# Binding a greasy surface on an SDR oxidoreductase

A protein surface made mostly of leucine, isoleucine and phenylalanine poses a chemical problem. These side chains cannot form hydrogen bonds or salt bridges, so they offer a partner few directional cues. Our site is such a surface: a largely helical patch, with a few polar residues, on an SDR family NAD(P)-dependent oxidoreductase from Flavobacteriales.

Target sequence: MKNTHVVLITGASSGIGLATGQYLINRGFTVVGTSRTPSKYPNHPFPLIYMDVLDQSSVKIAIDTLVSDYHHVDVLINNAGMGMAGAVEELQMEPFDKVFNTNLKGPIFVTQHVLKHMHKQGFGKIINVASLAGDNGLPFRSVYSASKAALRRITESLRLELRHTPIQCTTLSPGSIQTAIAASRFYAPLKEDSVYFNQYKNALSDMDAHVNNGIQPIKVAKKIEKIILKSKLKPHYSVGPLLEILSPIIKFFLPQRIYENLLASFYNLK

Starting minibinder, 69 residues: MDDMTDEEALDEFEKFFKEFKEKFKNFPEVERIFFKGINKIVNLVSFQYLFGKKRGKKLWKKFVERQKR

Predicted starting complex, target first:
């Protein structure tokens, strides 16, 4: 049976966003996705509208158009994001800014415009897609980890601010997922004269291996559907391999120095 | 996870338990903390974290019984 929920997904042309939108359409939801380049996807399985989360004008126009066409927005999924890899010492600031603007400011801008409509509607749910990588300072992924941790903190603040409204928000933190993540990640160059060369090269190889051993995107989509359908949202949800989901428990019960050794082993650092 | 039967959930956790032990077998602190000393509490917390307070405790009890076999 067709569901009356209208779901907006940012960054919906590929990866988790595409898989989620396609799954939800098949479940009877109305789905609209966003892309910076909708014309590149003429046969996309659900409507894509132009939005650049870094351009507030494009955000306002996209959301006003959505509400004009569909009359309400029941669910916002802030999924647009990008990654970054490299040693902290060797980070480039332009990619740093782009990652933080996309992963943190972008969801804030979109949320600000969507909330105006949700307050008028008297209902709404916001799911911010973070990452299990945001639970730790991961070697060679510092900026990505920090940006996703920051998004989770902002979402916690917003939950408290919305406490006595009918609008709810939460984070969903995926772990390793089998997608083409490398296409959306900035990589600092491998420099043979860097003191980090061997470790960074190994870390890049292990990032590819963890993606290949991750869960299928459909499992993230199914988790999102369950979250959408709950009457009361938890502060945080996770989905991924069990080792990654349980890492906060493992971290809590280990001395910090020992936990660092486990992380070093997991990411093949010597 | 939420849509698993009790037997499926136990099978998945046992798979994780074996893989975790094998992956980190060279860390004696992991053996001491997770497999000998306080393993009952850690495993109970893990089940409740994954499946909620009531179902997690139920599954944890079944897990403990499976480990005795």
């Amino acid at each position: 049976m067709k569901n009356t929920h209208v779901v907006l997904i940012t960054g919906a042309s590929s990866g988790i966003g595409l898989a989620t939108g396609q799954y939800l359409i098949n479940r009877g939801f109305t789905v609209v996705g966003t892309s910076r380049t909708p014309s590149k996807y003429p046969n996309h399985p659900f409507p894509l509208i132009y939005m650049d989360v870094l351009d507030q004008s494009s955000v306002k126009i996209a959301i006003d158009t959505l509400v004009s066409d569909y009359h309400h927005v029941d669910v916002l999924i802030n999924n647009a994001g990008m990654g970054m890899a490299g040693a902290v010492e060797e980070l480039q600031m332009e990619p740093f800014d782009k990652v933080f603007n996309t992963n943190l400011k972008g969801p804030i801008f979109v949320t600000q415009h969507v909330l105006k409509h949700m307050h008028k509607q008297g209902f709404g749910k916001i799911i911010n897609v973070a990452s299990l990588a945001g639970d730790n300072g991961l070697p060679f992924r510092s900026v990505y980890s920090a940006s996703k941790a920051a998004l989770r903190r902002i979402t916690e603040s917003l939950r408290l601010e919305l406490r006595h409204t009918p609008i709810q928000c939460t984070t969903l933190s995926p772990g390793s997922i089998q997608t083409a993540i490398a296409a959306s990640r900035f990589y600092a160059p491998l420099k043979e004269d860097s003191v980090y060369f061997n470790q960074y090269k190994n870390a890049l190889s292990d990032m590819d291996a963890h993606v290949n051993n991750g869960i299928q995107p459909i499992k993230v989509a199914k988790k999102i559907e369950k979250i959408i359908l709950k009457s009361k949202l938890k502060p945080h949800y996770s989905v991924g391999p069990l080792l990654e989901i349980l890492s906060p428990i493992i971290k809590f019960f280990l001395p910090q120095r020992i936990y660092e050794n486990l992380l070093a082993s997991f990411y093949n650092l010597k | 996870m939420d849509d698993m039967t009790d037997e499926e959930a136990l099978d998945e956790f046992e798979k994780f338990f074996k893989e975790f032990k094998e992956k980190f077998k060279n860390f004696p602190e992991v053996e001491r903390i997770f497999f000998k000393g306080i393993n009952k509490i850690v495993n109970l917390v893990s089940f409740q974290y994954l499946f909620g307070k009531k179902r997690g405790k139920k599954l944890w009890k079944k897990f403990v019984e499976r480990q005795k076999r």

All structures here, and the effects of all mutations, come from computational prediction rather than measurement. Each step mutates the binder and is compared with the best design so far.

## Step 1: Phe20Val/Val45Leu

Phe20Val/Val45Leu is computed to be strongly unfavorable. In the starting binder, Phe20 of helix 1 rests on target Leu243 and Ile250, while Val45 of helix 3 meets target Ile249 and Phe253. The mutant cannot be placed reliably on the target. Losing the ring may leave a gap, and the longer leucine may crowd its neighbors, but the two effects cannot be separated.

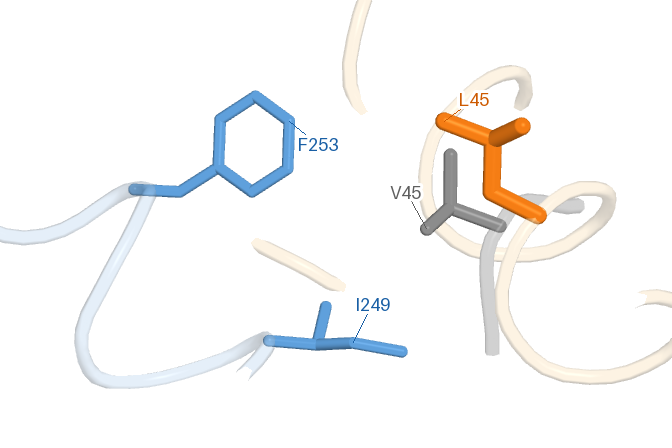
Val45Leu beside target Ile249 and Phe253, with the old side chain gray, the new one orange and target residues blue. Throughout, dashed lines are the polar contacts of just the one model drawn; the text follows the consensus of the predictions, so the two can differ.

## Step 2: Phe24Val/Tyr49Phe

With Phe24Val/Tyr49Phe, predicted binding is essentially unchanged, and the pair is not kept. Valine at position 24 in helix 1 retains target Leu262 but loses Leu243, and binder Phe34 loses target Phe253. In helix 3, Phe49 covers target Ile245 and Ile249 as tyrosine does, suggesting that the hydroxyl matters little.

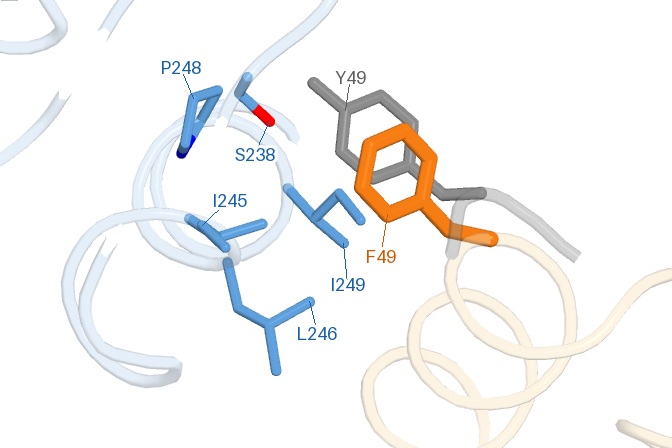
Tyr49Phe near target Ile245, Leu246, Pro248 and Ile249.

## Step 3: Asp3Ile/Ile33Gly

Asp3Ile/Ile33Gly is expected to hurt badly. Binder Asp3, in the N-terminal loop, forms a salt bridge with target Lys226, and Ile33 in helix 2 lies against target Leu254. Isoleucine cannot pair with a charge, while glycine removes a side chain and tends to loosen helices. Either could explain why no dependable complex emerges.

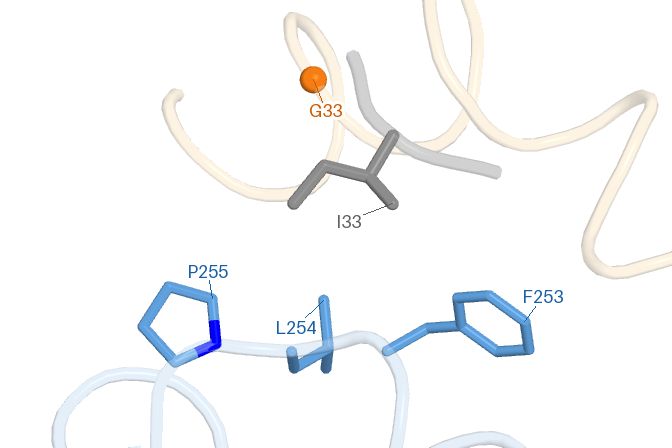
Ile33Gly with target Phe253, Leu254 and Pro255.

## Step 4: Phe24Met/Phe27Arg

The calculation disfavors Phe24Met/Phe27Arg. Binder Phe24 ordinarily touches target Leu243 and Leu262, and Phe27, in the following loop, lies across target Asn261, Leu262 and Ser265. The mutant's position is uncertain. Since position 24 accepts valine in step 2, suspicion falls on exchanging the ring at 27 for a flexible, charged chain.

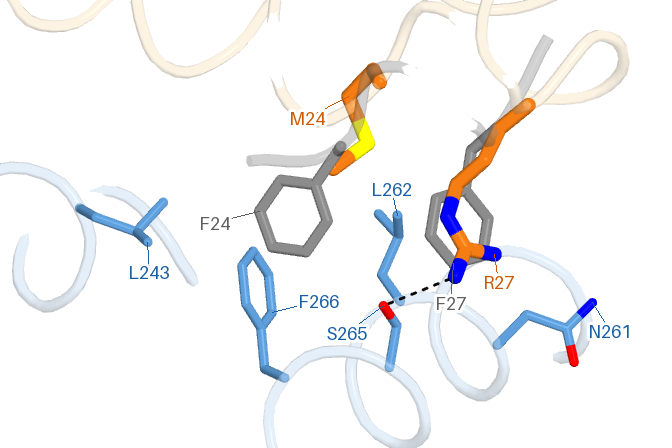
Phe24Met/Phe27Arg among target Leu243, Asn261, Leu262, Ser265 and Phe266.

## Step 5: Phe13Ile/Ile38Leu

Phe13Ile/Ile38Leu is roughly neutral in silico and is not adopted. Both positions are peripheral: Phe13 in helix 1 grazes target Leu242 and Leu246, and loop residue Ile38 brushes target Phe253. Of these light contacts, only the one with Leu242 survives. Binder Met1 and Phe24 also let go of target Leu242 and Leu243, respectively, at no evident cost.

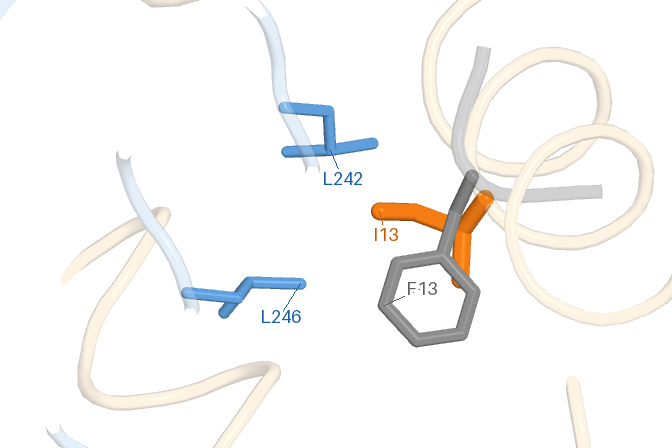
Phe13Ile beside target Leu242 and Leu246.

## Step 6: Glu12Asp/Phe16Leu/Glu29Ser

Glu12Asp/Phe16Leu/Glu29Ser reduces predicted binding. In helix 1, Phe16 spans target Leu242, Leu243 and Leu246, whereas Glu12 only skims Leu242. Glu29 in helix 2 leans on target Ile258. All three replacements are smaller, and the binding mode becomes unclear. Leucine may cover the target's leucine cluster less well than a broad ring, though the other mutations could contribute.

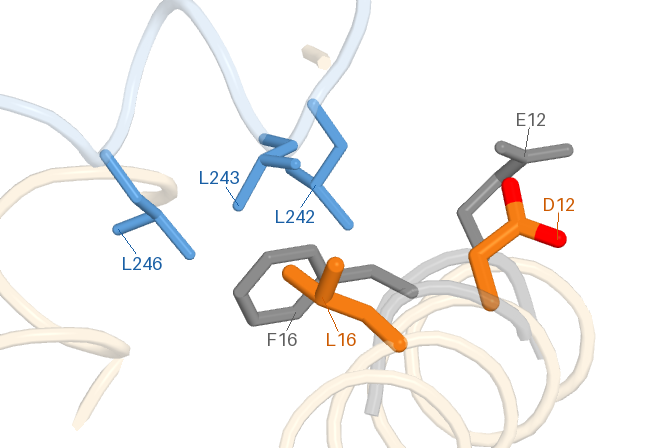
Phe16Leu and Glu12Asp with target Leu242, Leu243 and Leu246.

## Step 7: Val42Ala/Ser46Met

Val42Ala/Ser46Met outperforms the starting design in silico by a wide margin, and both mutations are carried forward. The small, polar Ser46 of helix 3 scarcely reaches target Leu246 and Ile249. Methionine settles against both and extends to Ile250. One turn away, Ala42 keeps valine's contact with target Phe253, while elsewhere binder Phe24 loses target Leu243.

A flexible, nonpolar chain at 46 plausibly fills space that serine leaves open, burying more of the target's hydrocarbon. The smaller alanine may also ease the fit, so the credit belongs to the pair.

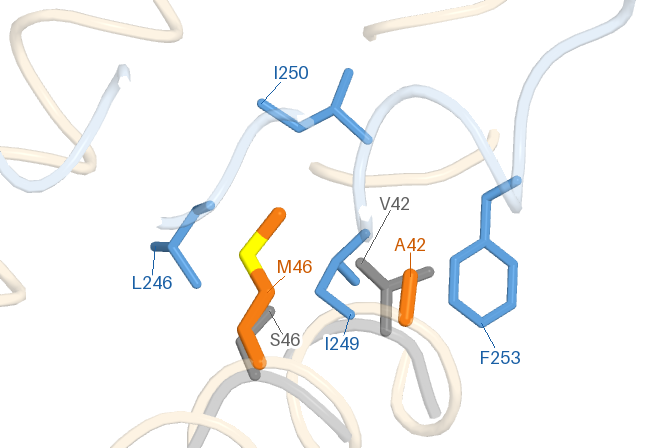
Val42Ala/Ser46Met against target Leu246, Ile249, Ile250 and Phe253.

## Step 8: Glu12Arg/Phe20Lys/Glu29Asp

Added to this new design, Glu12Arg/Phe20Lys/Glu29Asp is heavily disfavored by the calculation, which finds no convincing arrangement. Lysine would bring a charge to where Phe20 meets target Leu243 and Ile250, probably a costly place to shed water. This agrees with step 1, but the charge reversal near target Leu242 and the shorter acid beside target Ile258 may share the blame.

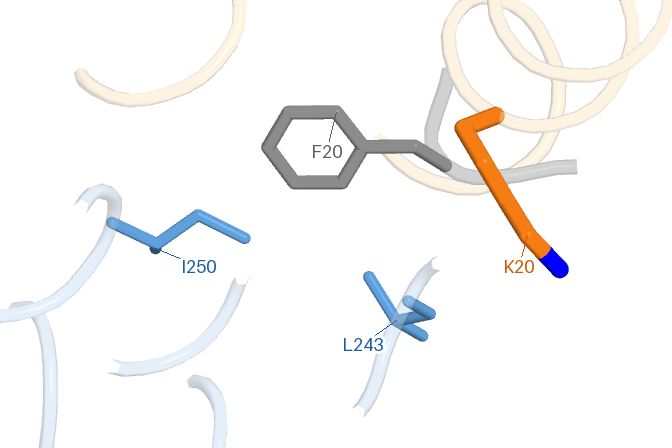
Phe20Lys beside target Leu243 and Ile250.

## Step 9: Phe16Gln/Glu19Ala/Ile41Met

With Phe16Gln/Glu19Ala/Ile41Met, predicted binding is sharply reduced. Gln16 keeps target Leu242 but gives up Leu243 and Leu246, and Ala19 loses glutamate's faint touch on Leu243. In helix 3, Met41 only grazes target Phe253, which isoleucine presses against. Binder Lys23 and Met46 also lose target Leu243 and Ile250, respectively. As in step 6, poorer coverage of the leucine cluster is a likely cause.

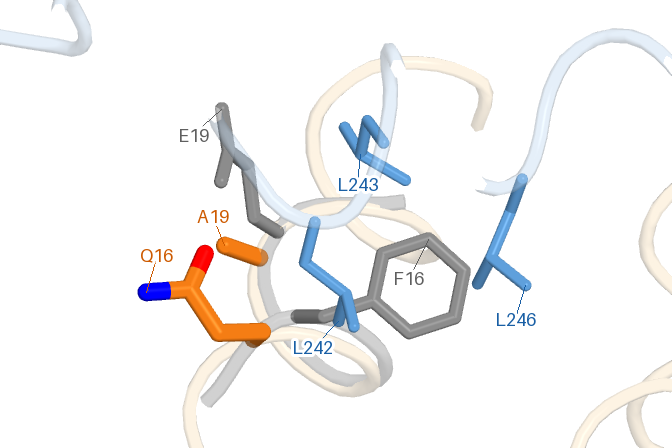
Phe16Gln and Glu19Ala near target Leu242, Leu243 and Leu246.

## Step 10: Lys40Glu/Val45Ala

Lys40Glu/Val45Ala underperforms severely in silico, leaving the complex poorly defined. Loop residue Lys40 has no lasting target contact, although reversing its charge could act indirectly. Alanine is probably too short to replace Val45 against target Ile249 and Phe253. Together with step 1, this hints at a narrow size preference.

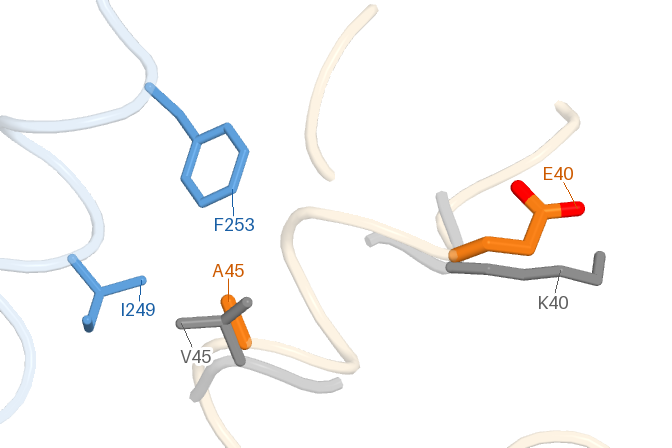
Lys40Glu/Val45Ala with target Ile249 and Phe253.

## Step 11: Ile33Trp/Val45Phe

Ile33Trp/Val45Phe is computed to be highly unfavorable. In the best design so far, Ile33 sits on target Phe253; tryptophan instead lies on Leu254 and Pro255. Binder Phe45 keeps target Phe253 but loses Ile249. Both mutations add nonpolar bulk yet sacrifice an existing contact, suggesting that shape matters more here than greasiness alone.

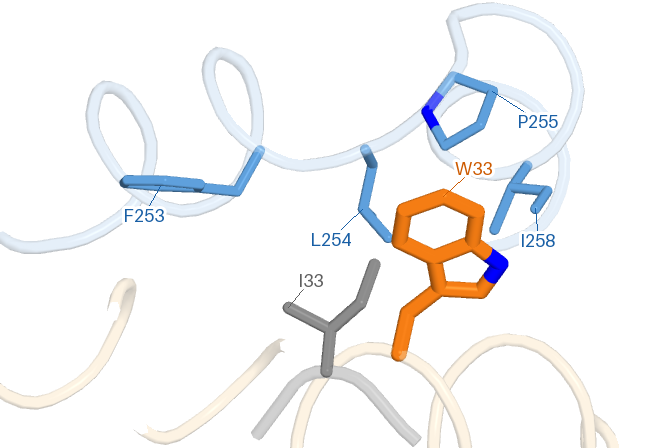
Ile33Trp near target Phe253, Leu254, Pro255 and Ile258.

## Step 12: Asp2Glu/Glu29Ile/Ile33Tyr

Asp2Glu/Glu29Ile/Ile33Tyr is expected to hurt greatly. Loop position 2 trades a glancing contact with target Lys226 for similar ones with Lys223 and Lys230, and Ile29 still meets target Ile258. Tyr33, like tryptophan, leaves target Phe253 for Leu254. A large ring may fit poorly there, though neither step tests it alone.

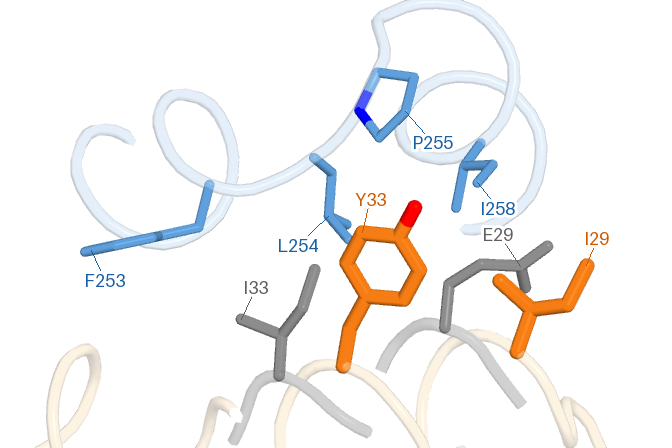
Ile33Tyr and Glu29Ile beside target Phe253, Leu254, Pro255 and Ile258.

## Step 13: Asn26Asp/Ile38Gln/Ile41Pro

With Asn26Asp/Ile38Gln/Ile41Pro, predicted binding is improved, and all three mutations are kept. Loop positions 26 and 38 have no persistent target contact before or after. Pro41 touches target Phe253 more lightly than isoleucine does, while binder Phe24 regains target Leu243. These contacts do not readily explain the gain. Proline may suit the start of helix 3, and polar side chains may suit the loops.

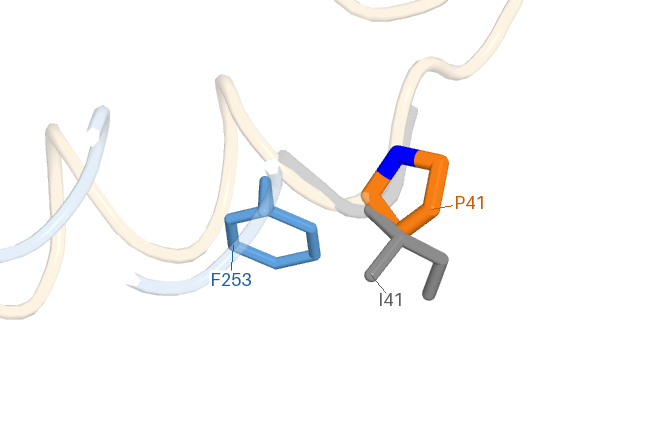
Ile41Pro beside target Phe253.

## Step 14: Lys23Arg/Trp60Phe

Lys23Arg/Trp60Phe leaves predicted binding about the same and is set aside. In helix 1, arginine rests on target Phe266 as lysine does, presumably because both offer a long, positively charged chain. Position 60 in helix 4 has no stable target contact either way. Binder Phe24 again loses target Leu243 without apparent penalty.

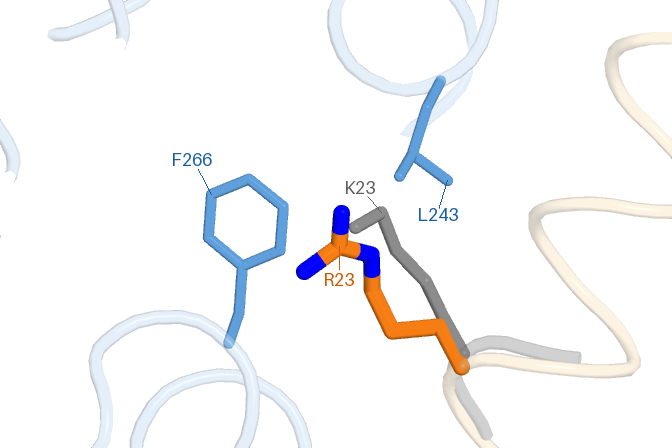
Lys23Arg near target Leu243 and Phe266.

## Step 15: Glu29Asp/Phe34Ile/Ala42Glu

Glu29Asp/Phe34Ile/Ala42Glu is strongly disfavored by the calculation. In helix 2, the shorter Asp29 loses target Ile258, while Ile34 retains target Ile250 and Leu254. Glu42 still meets target Phe253, but brings a carboxylate near a nonpolar ring, a probable mismatch. Binder Ile33 shifts from target Phe253 to Leu254, and Met1 and Met46 lose target Leu242 and Ile250, respectively.

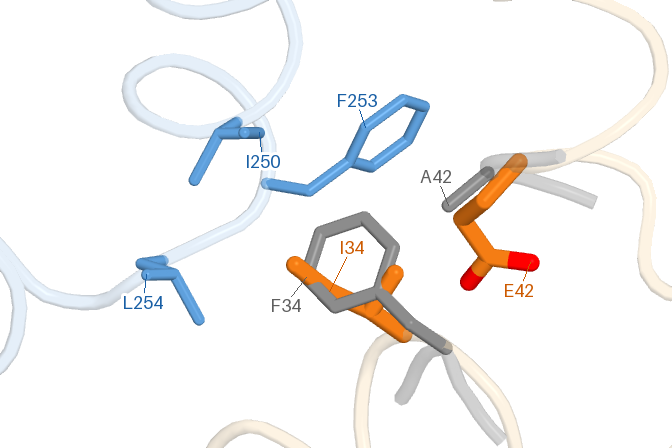
Phe34Ile and Ala42Glu with target Ile250, Phe253 and Leu254.

## What this target wants

The best design overall comes from step 13. It carries Asn26Asp/Ile38Gln/Ile41Pro/Val42Ala/Ser46Met and far outperforms the start in silico, although its interface is predicted with only moderate confidence.

Final sequence: MDDMTDEEALDEFEKFFKEFKEKFKDFPEVERIFFKGQNKPANLVMFQYLFGKKRGKKLWKKFVERQKR

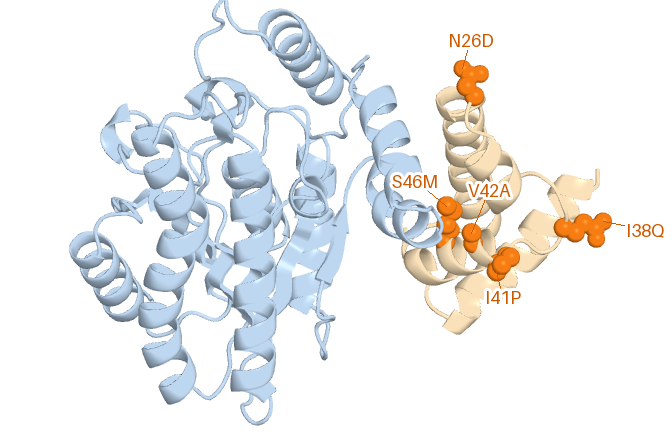
The final complex, with the target pale blue, the binder pale orange and side chains that differ from the start as orange spheres.

The predictions favor a closely fitted nonpolar face, though mutations always come in groups, so each position's role is inferred. Binder phenylalanines cover much of the site: Phe16 on target Leu242, Leu243 and Leu246, Phe20 on target Leu243 and Ile250, and Phe27 around target Leu262. On helix 3, the favored combination is Met46 reaching target Leu246, Ile249 and Ile250, with a small Ala42 and a compact Val45 beside target Phe253. Binder position 33 appears to prefer a medium aliphatic chain, and every design replacing Glu29 beside target Ile258 fares worse.

Binder positions 13, 23, 24, 49 and 60 allow some variation, and Asp26, Gln38 and Pro41 are favored together. The predictions argue against shrinking the key phenylalanines or making them polar, putting a charge at 42, resizing Val45, and placing glycine or a large ring at 33.